# Designing a minibinder against a putative UDP-glucose 4-epimerase

The starting design was a 63-residue minibinder with five strands, set against a putative UDP-glucose 4-epimerase from Streptomyces. Every structure and binding outcome described here was computed, not measured.

Target sequence: MLKQATADGLVRAVSLRLPTLYGLAPRPGGERGVVAAMTRRALAGQPLTLWNDGTVRRDLLHVRDAAAAFAAALDHADALAGRHWPVGTGEGVALAELFTLIAWTVAEHTGEPSVPVRTEPPPDGAVGADQESVRVDPSAFHGRTGWRHAIRPRPGVRRTVAALVTREEHTSSLP

Starting binder: MELVFEVELDDGRVVSLYRRKLEDGSYKYRLYLIEPKPVRVVSVEVVQDGDFLDARLLVEREN

Co-folded model of the target and the binder:
Amino acid sequence: MLKQATADGLVRAVSLRLPTLYGLAPRPGGERGVVAAMTRRALAGQPLTLWNDGTVRRDLLHVRDAAAAFAAALDHADALAGRHWPVGTGEGVALAELFTLIAWTVAEHTGEPSVPVRTEPPPDGAVGADQESVRVDPSAFHGRTGWRHAIRPRPGVRRTVAALVTREEHTSSLP
Amino acid sequence: MELVFEVELDDGRVVSLYRRKLEDGSYKYRLYLIEPKPVRVVSVEVVQDGDFLDARLLVEREN
Repeated sequence: MLKQATADGLVRAVSLRLPTLYGLAPRPGGERGVVAAMTRRALAGQPLTLWNDGTVRRDLLHVRDAAAAFAAALDHADALAGRHWPVGTGEGVALAELFTLIAWTVAEHTGEPSVPVRTEPPPDGAVGADQESVRVDPSAFHGRTGWRHAIRPRPGVRRTVAALVTREEHTSSLP
Repeated sequence: MELVFEVELDDGRVVSLYRRKLEDGSYKYRLYLIEPKPVRVVSVEVVQDGDFLDARLLVEREN
């Protein structure tokens, strides 16, 4: 595509970097990422498997908070232009804790026993992002916009998992 | 196109993220922010980079 005429001053470029998003998709089954995947495994009665010791951390940003961040970025575009801005919660949640929370939340809603969370050797070795912690510090973005996440990771995950369980129960009822 | 999320904010603005799978298996993302009064749509390119989403907002100034 052409470029960039952004140098003419009529357009401001604001770059945001966000972590993994979680939350309900508008269409049942469209949810992506580890929260949805592990919820589906737990609903199927399968163990939630960790390939490292479960200490790897992820920054989990709810889609509603991400939406508010985009709106804040547009409201403050002149102050943000020309730079890259991390936008996240600033908190890493350990995968072992996340998987345990998901398993317990599913069990609370189904009445079935909680599936185990297990550590197993990775197939052929783990590489890349699977072994790296992710924390996205929003301090600079907060300083320029006043935005901060409203949904704390653990309560947010619990509510999302509960909603996913409810959706799966209804979508499995075919005529 | 597939709607990834859609959120109505407390001030009435709606933010939606769409994606489309390209022939090479990658995804093209587009984010829309819709303001309700007067109705205005702002469009944003979003690129997935591993476990991150990188968005470049191109904001035009209105008169």

The binder held the target in two ways. Its fifth strand and the preceding loop ran alongside a target strand, with binder residues L53, A55, L57 and V59 making backbone hydrogen bonds to the target's L18, L16, V14 and R12. Its sheet also laid F5, V7, L9, V15, L31, L33 and V42 against the target helix that carries V63, A67, F70, A71 and L74. Salt bridges reached the target's R17, R32, R58 and D75. This design was the first running best, and each variant was built from the running best of its time.

1. The D10T/F52L variant was predicted to lose strength against the running best. In the binder's loops, D10 had only grazed the target's R64, while F52 had rested on its R17, V134 and V136. The variant could not be placed reliably, so no new contacts were available to explain the loss.

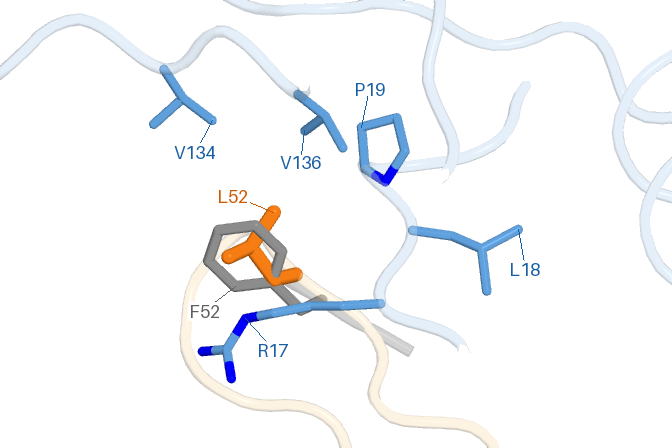
F52L near the target's R17, V134 and V136, with the old side chain gray, the new one orange and target residues blue. Throughout, dashed lines are the polar contacts of just the one model drawn; the text follows the consensus of the predictions, so the two can differ.

2. For R19E/F52W/A55W, the computed result was a loss in binding. On strand 2, E19 turned a like-charge encounter with the target's R32 into a salt bridge, and W52 kept the old partners. W55 added side-chain contact with the target's L16 and L18, but the binder's R13 and L33 left the target's A71. The bulky rings may have shifted the sheet enough to outweigh the better charge pairing.

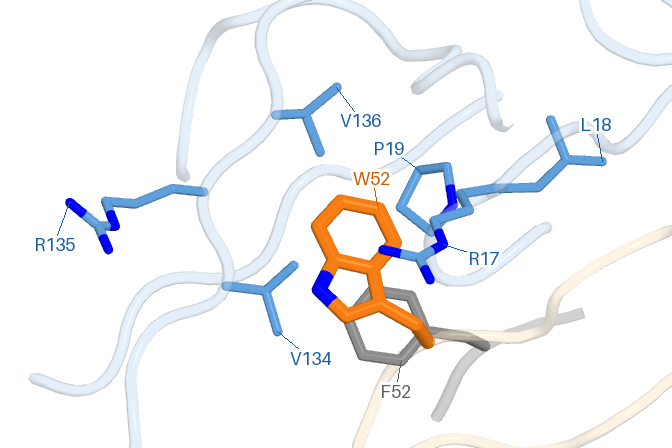
F52W beside the target's R17, V134 and V136.

3. The binder bearing F52M/V59I outperformed the running best in the prediction. The flexible M52 gave up the target's V134, kept R17 and V136, and reached L18 and P19. On strand 5, I59 retained its backbone bond to the target's R12 and its contacts with L74 and A77, perhaps filling that hydrophobic space better. Neither change was tested alone, and both were carried forward.

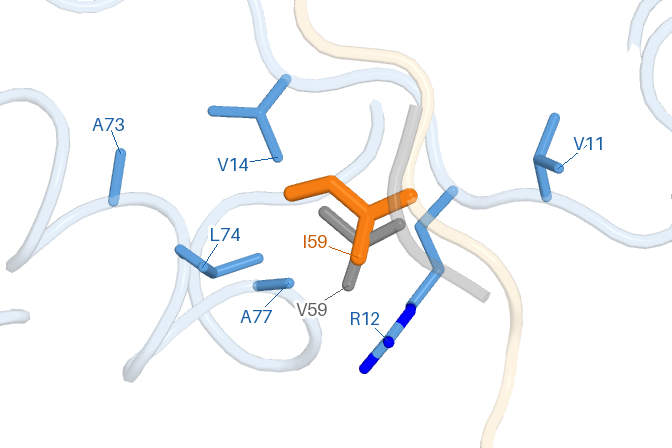
V59I among the target's R12, V14, L74 and A77.

4. With E8Q/L31F, the binder was expected to bind much less tightly. Q8 kept the backbone hydrogen bond to the target's R64, and F31 on strand 3 still met the target's F70. The contacts did not explain so large a drop, though a ring may have fitted poorly where leucine had sat.

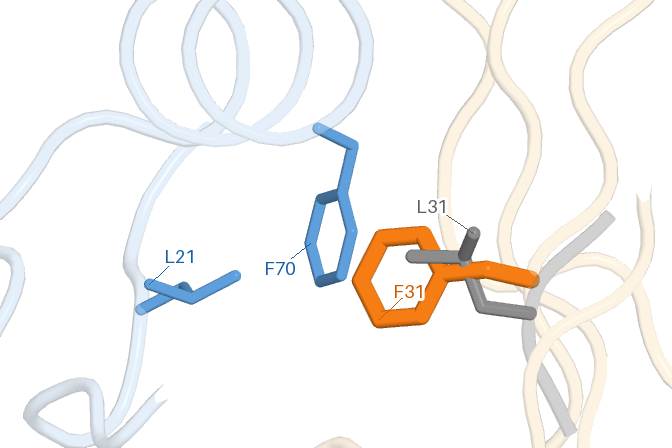
L31F next to the target's L21 and F70.

5. So here was the deal with L3F/E35Q: it was predicted to bind worse. F3 on strand 1 lay against the target's P26, as leucine had. Q35 on strand 3 removed a like charge near the target's D75 but also lost contact with L74. Relieving that repulsion was apparently not enough to benefit the pair.

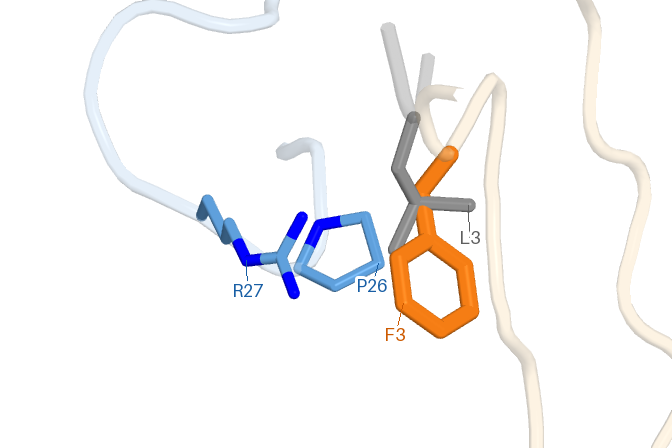
L3F beside the target's P26 and R27.

6. Relative to the running best, D49K/L53Y/A55P probably bound far worse. The binder's D49 had formed a salt bridge with the target's R17, which lysine would be expected to repel. L53 and A55, in the same loop, had bonded to the target's backbone at L18 and L16. No dependable bound arrangement emerged, leaving each change's share unknown.

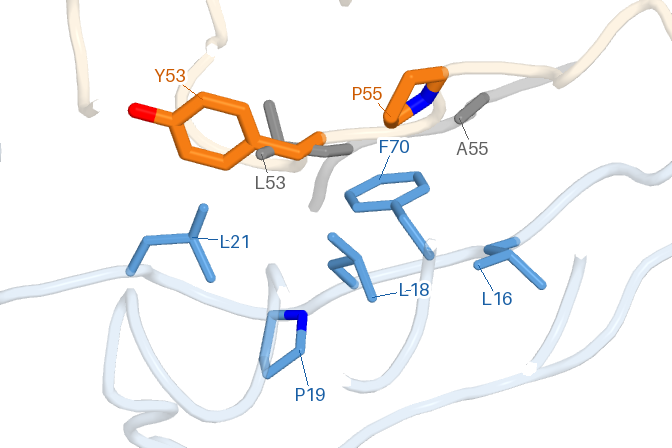
L53Y and A55P near the target's L16, L18, L21 and F70.

7. The modelled interaction of V15I/A55F was much weaker than that of the running best. I15 on strand 2 extended from the target's A67 to F70 and A71, and F55 added L18. Meanwhile the binder's R13 and L33 lost the target's A71, as they had in variant 2. The larger side chains may have displaced their neighbours from the helix.

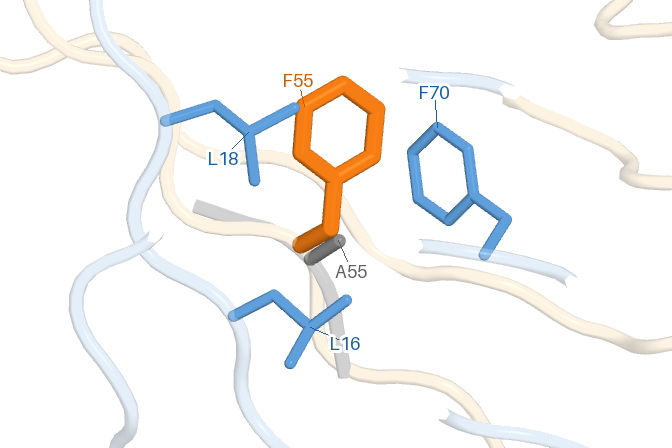
A55F against the target's L16, L18 and F70.

8. Computed binding for L9M/V15F showed a large loss. M9 on strand 1 kept the target's A67 and A68, while F15 spread from A67 across F70, A71 and L74. The binder's L33 again left the target's A71, and its E35 left L74. Both enlargements at position 15 suggested that the flat, alanine-rich helix face left little spare room.

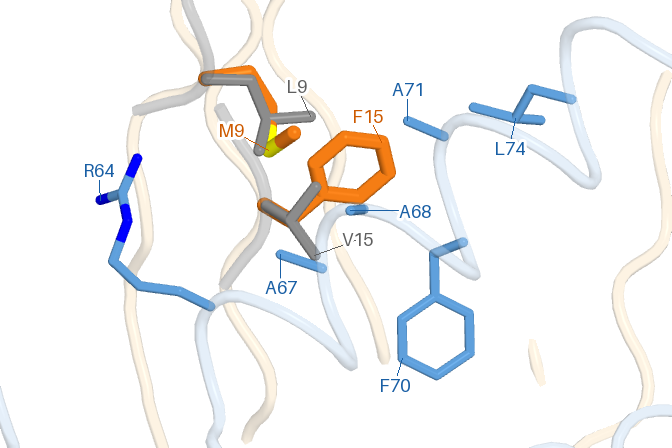
L9M and V15F along the target's A67, A68, F70, A71 and L74.

9. The binder bearing D54Y/A55P/R61N was predicted to underperform the running best by a wide margin. Y54 still touched the target's R17 but could not form a salt bridge, and the bridge from the binder's D49 vanished too. P55 kept its backbone bond and added side-chain contact with the target's L16 and L18. N61 hydrogen-bonded to the target's G9 and R12 but gave up a backbone bond to L10 and a salt bridge to D78. The lost charge pairs were a plausible cause.

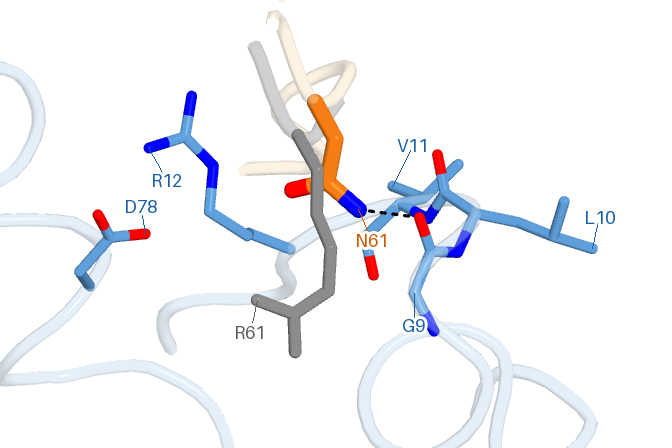
R61N near the target's G9, L10, R12 and D78.

10. With E2K/L9S/R19M, much looser binding was expected. K2 lost the salt bridge to the target's R32, although M19 removed a like charge near that arginine. The small, polar S9 no longer covered the target's A67 and A68. Strand 1 had thus lost both charged and hydrophobic support, and either could have mattered.

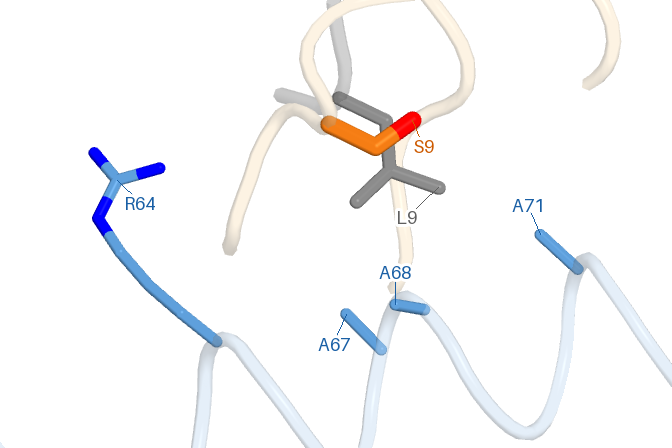
L9S facing the target's R64, A67, A68 and A71.

11. F5W/L58H came out as a weaker binder in the prediction. W5 on strand 1 kept the target's V63 and traded L21 for A67 and F70. On strand 5, H58 only brushed the target's V11 and A13, where leucine had sat firmly. A polar ring probably suited that small nonpolar patch less well.

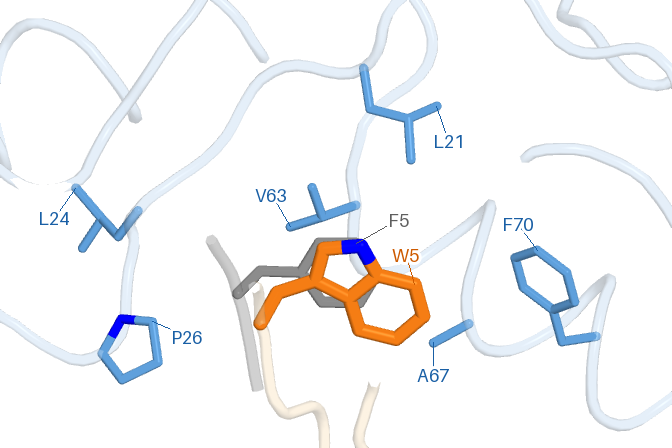
F5W among the target's L21, V63, A67 and F70.

12. R13W/L31I probably bound far worse than the running best. The binder's R13 had lain across the target's A71 and paired with D75, a salt bridge that tryptophan cannot make. Its L31 had met the target's F70. The prediction settled on no trustworthy complex, so the effect of branching at position 31 could not be seen.

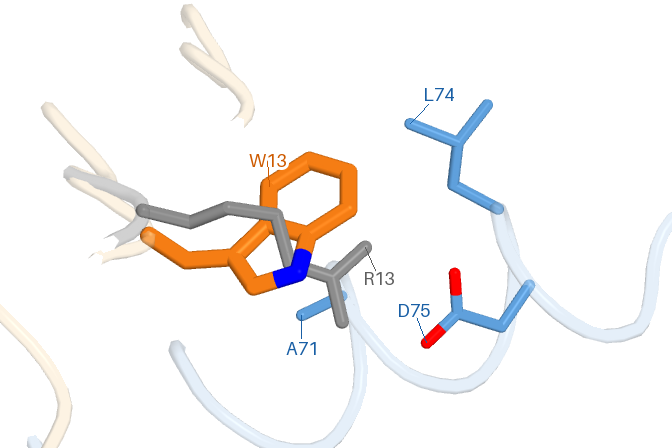
R13W near the target's A71, L74 and D75.

13. The L3Q/A55P/E60P variant was predicted to gain strength over the running best. Q3 stayed against the target's P26. P55 kept the backbone bond to the target's L16 and nestled against L16, L18 and F70. P60 made a backbone hydrogen bond to the target's R12, which glutamate had only skimmed. The binder's F5 also gained the target's A67 and F70, though a few other helix contacts lapsed. The prolines may have stiffened the segment that pairs with the target strand. A55P had also appeared in variants 6 and 9, so its accompanying changes evidently mattered. All three changes were carried forward.

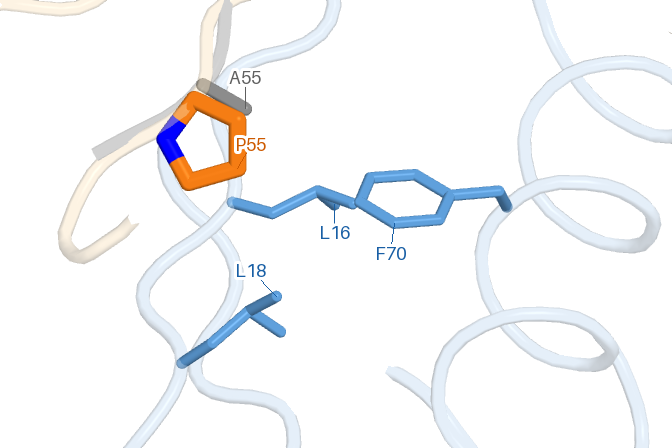
A55P against the target's L16, L18 and F70.

14. For E6R/S43D/L53Y, the result was a large loss in predicted binding. R6 remained marginal at the target's P26, and D43, like serine, made no lasting contact. Y53 kept its backbone bond to the target's L18 and added T20. Elsewhere the binder gained contact with the target's L74 but lost some at A13 and A71. These shifts gave no clear reason for the size of the loss.

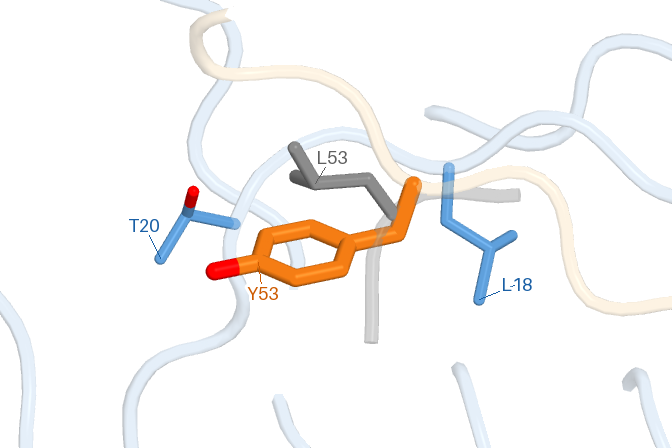
L53Y beside the target's L18 and T20.

15. The binder bearing L53Y/L58F fell far short of the running best in the prediction. Y53 preserved the backbone bond to the target's L18, and F58 still covered V11 and A13. The binder's R56 switched from resting on the target's S15 to hydrogen-bonding with it. The contacts did not account for the drop.

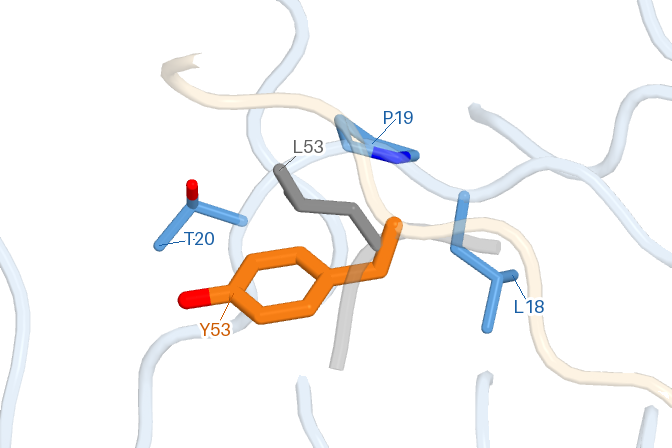
L53Y near the target's L18, P19 and T20.

16. With E8T/S16E/R61K, the binder was expected to bind less tightly. T8 kept the backbone bond to the target's R64, and position 16 stayed out of steady contact. In the final loop, K61 gained a backbone bond to the target's L10 but lacked the salt bridge to D78. Lysine kept the charge, but perhaps not the reach or geometry of arginine.

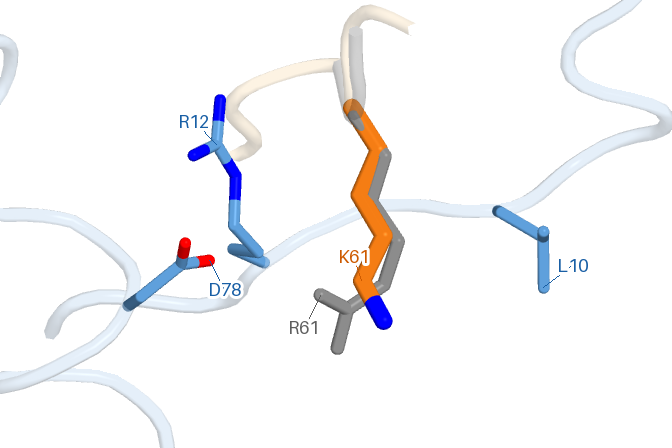
R61K among the target's L10, R12 and D78.

17. The predicted verdict on D54Y/R61K was much worse binding. Y54 leaned on the target's R17, with which aspartate had only slight contact in this running best. K61 touched the target's G9 and R12 but again missed D78. New hydrogen bonds from the binder's D51 to the target's T20 apparently did not compensate.

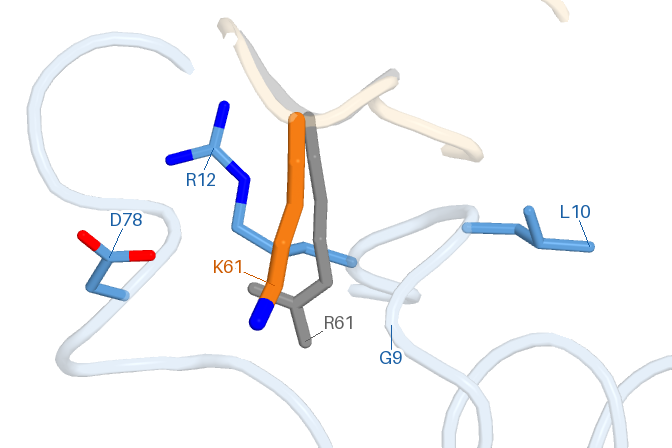
R61K near the target's G9, L10, R12 and D78.

18. Relative to the running best, L58F/R61K probably bound far worse. The changes replaced the leucine over the target's V11 and A13 and the arginine paired with its D78. No reliable placement was found, so a weakened hold at this end of the paired strands was only a possibility.

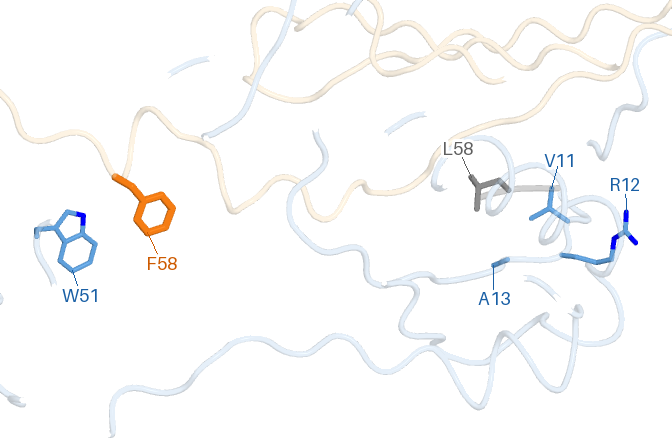
L58F, laid onto the earlier design's pose, near the target's V11, R12, A13 and W51.

19. The modelled interaction of D10P/L58F/R61K lost a great deal of strength against the running best. P10 replaced a loop residue at the fringe of the target's R64, and the position of the binder again remained uncertain. The other two changes had fared similarly without it, so the proline was not needed to explain the result.

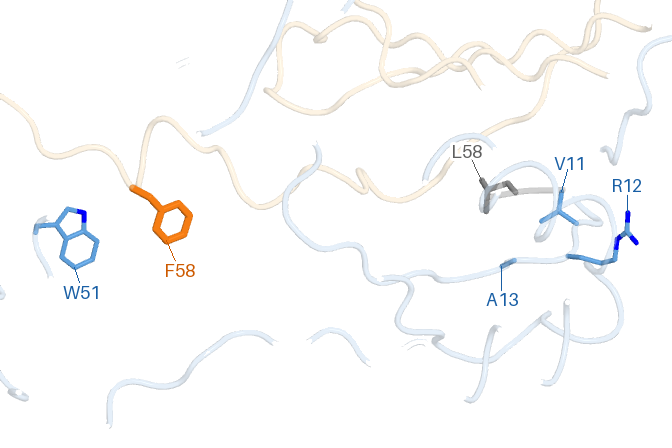
L58F, superimposed on the earlier design's pose, beside the target's V11, A13 and W51.

The overall best was variant 13, which carried L3Q/F52M/A55P/V59I/E60P. It was predicted to bind far better than the starting design, and its interface was modelled with confidence.

Final binder: MEQVFEVELDDGRVVSLYRRKLEDGSYKYRLYLIEPKPVRVVSVEVVQDGDMLDPRLLIPREN

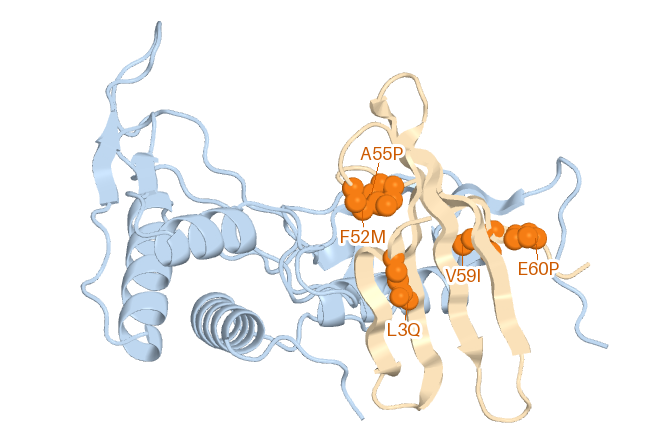
The final complex, with the target pale blue, the binder pale orange and side chains that differ from the start as orange spheres.

The predictions favored a binder that paired its backbone with the target's R12, V14, L16 and L18, through binder positions 59, 57, 55 and 53. Along this stretch they favored aliphatic side chains: leucine at 53, 57 and 58, isoleucine at 59, and prolines at 55 and 60. Methionine at 52 was part of an improvement, although it was not among the final design's main contacts.

Against the target helix from V63 to L74, they favored a close-fitting hydrophobic layer of the binder's F5, V7, L9, V15, L31, L33 and V44. At the edges, they favored arginines at binder positions 13 and 61, paired with the target's D75 and D78.

They disfavored variants with extra bulk at binder positions 15 or 31, new aromatic rings at 53, 54, 55 or 58, a small polar residue at 9, or a replacement for either of those arginines. Because changes always came in groups, these preferences remained inferences. Added contacts often accompanied weaker predicted binding, so the predictions favored side chains that fitted without displacing their neighbours.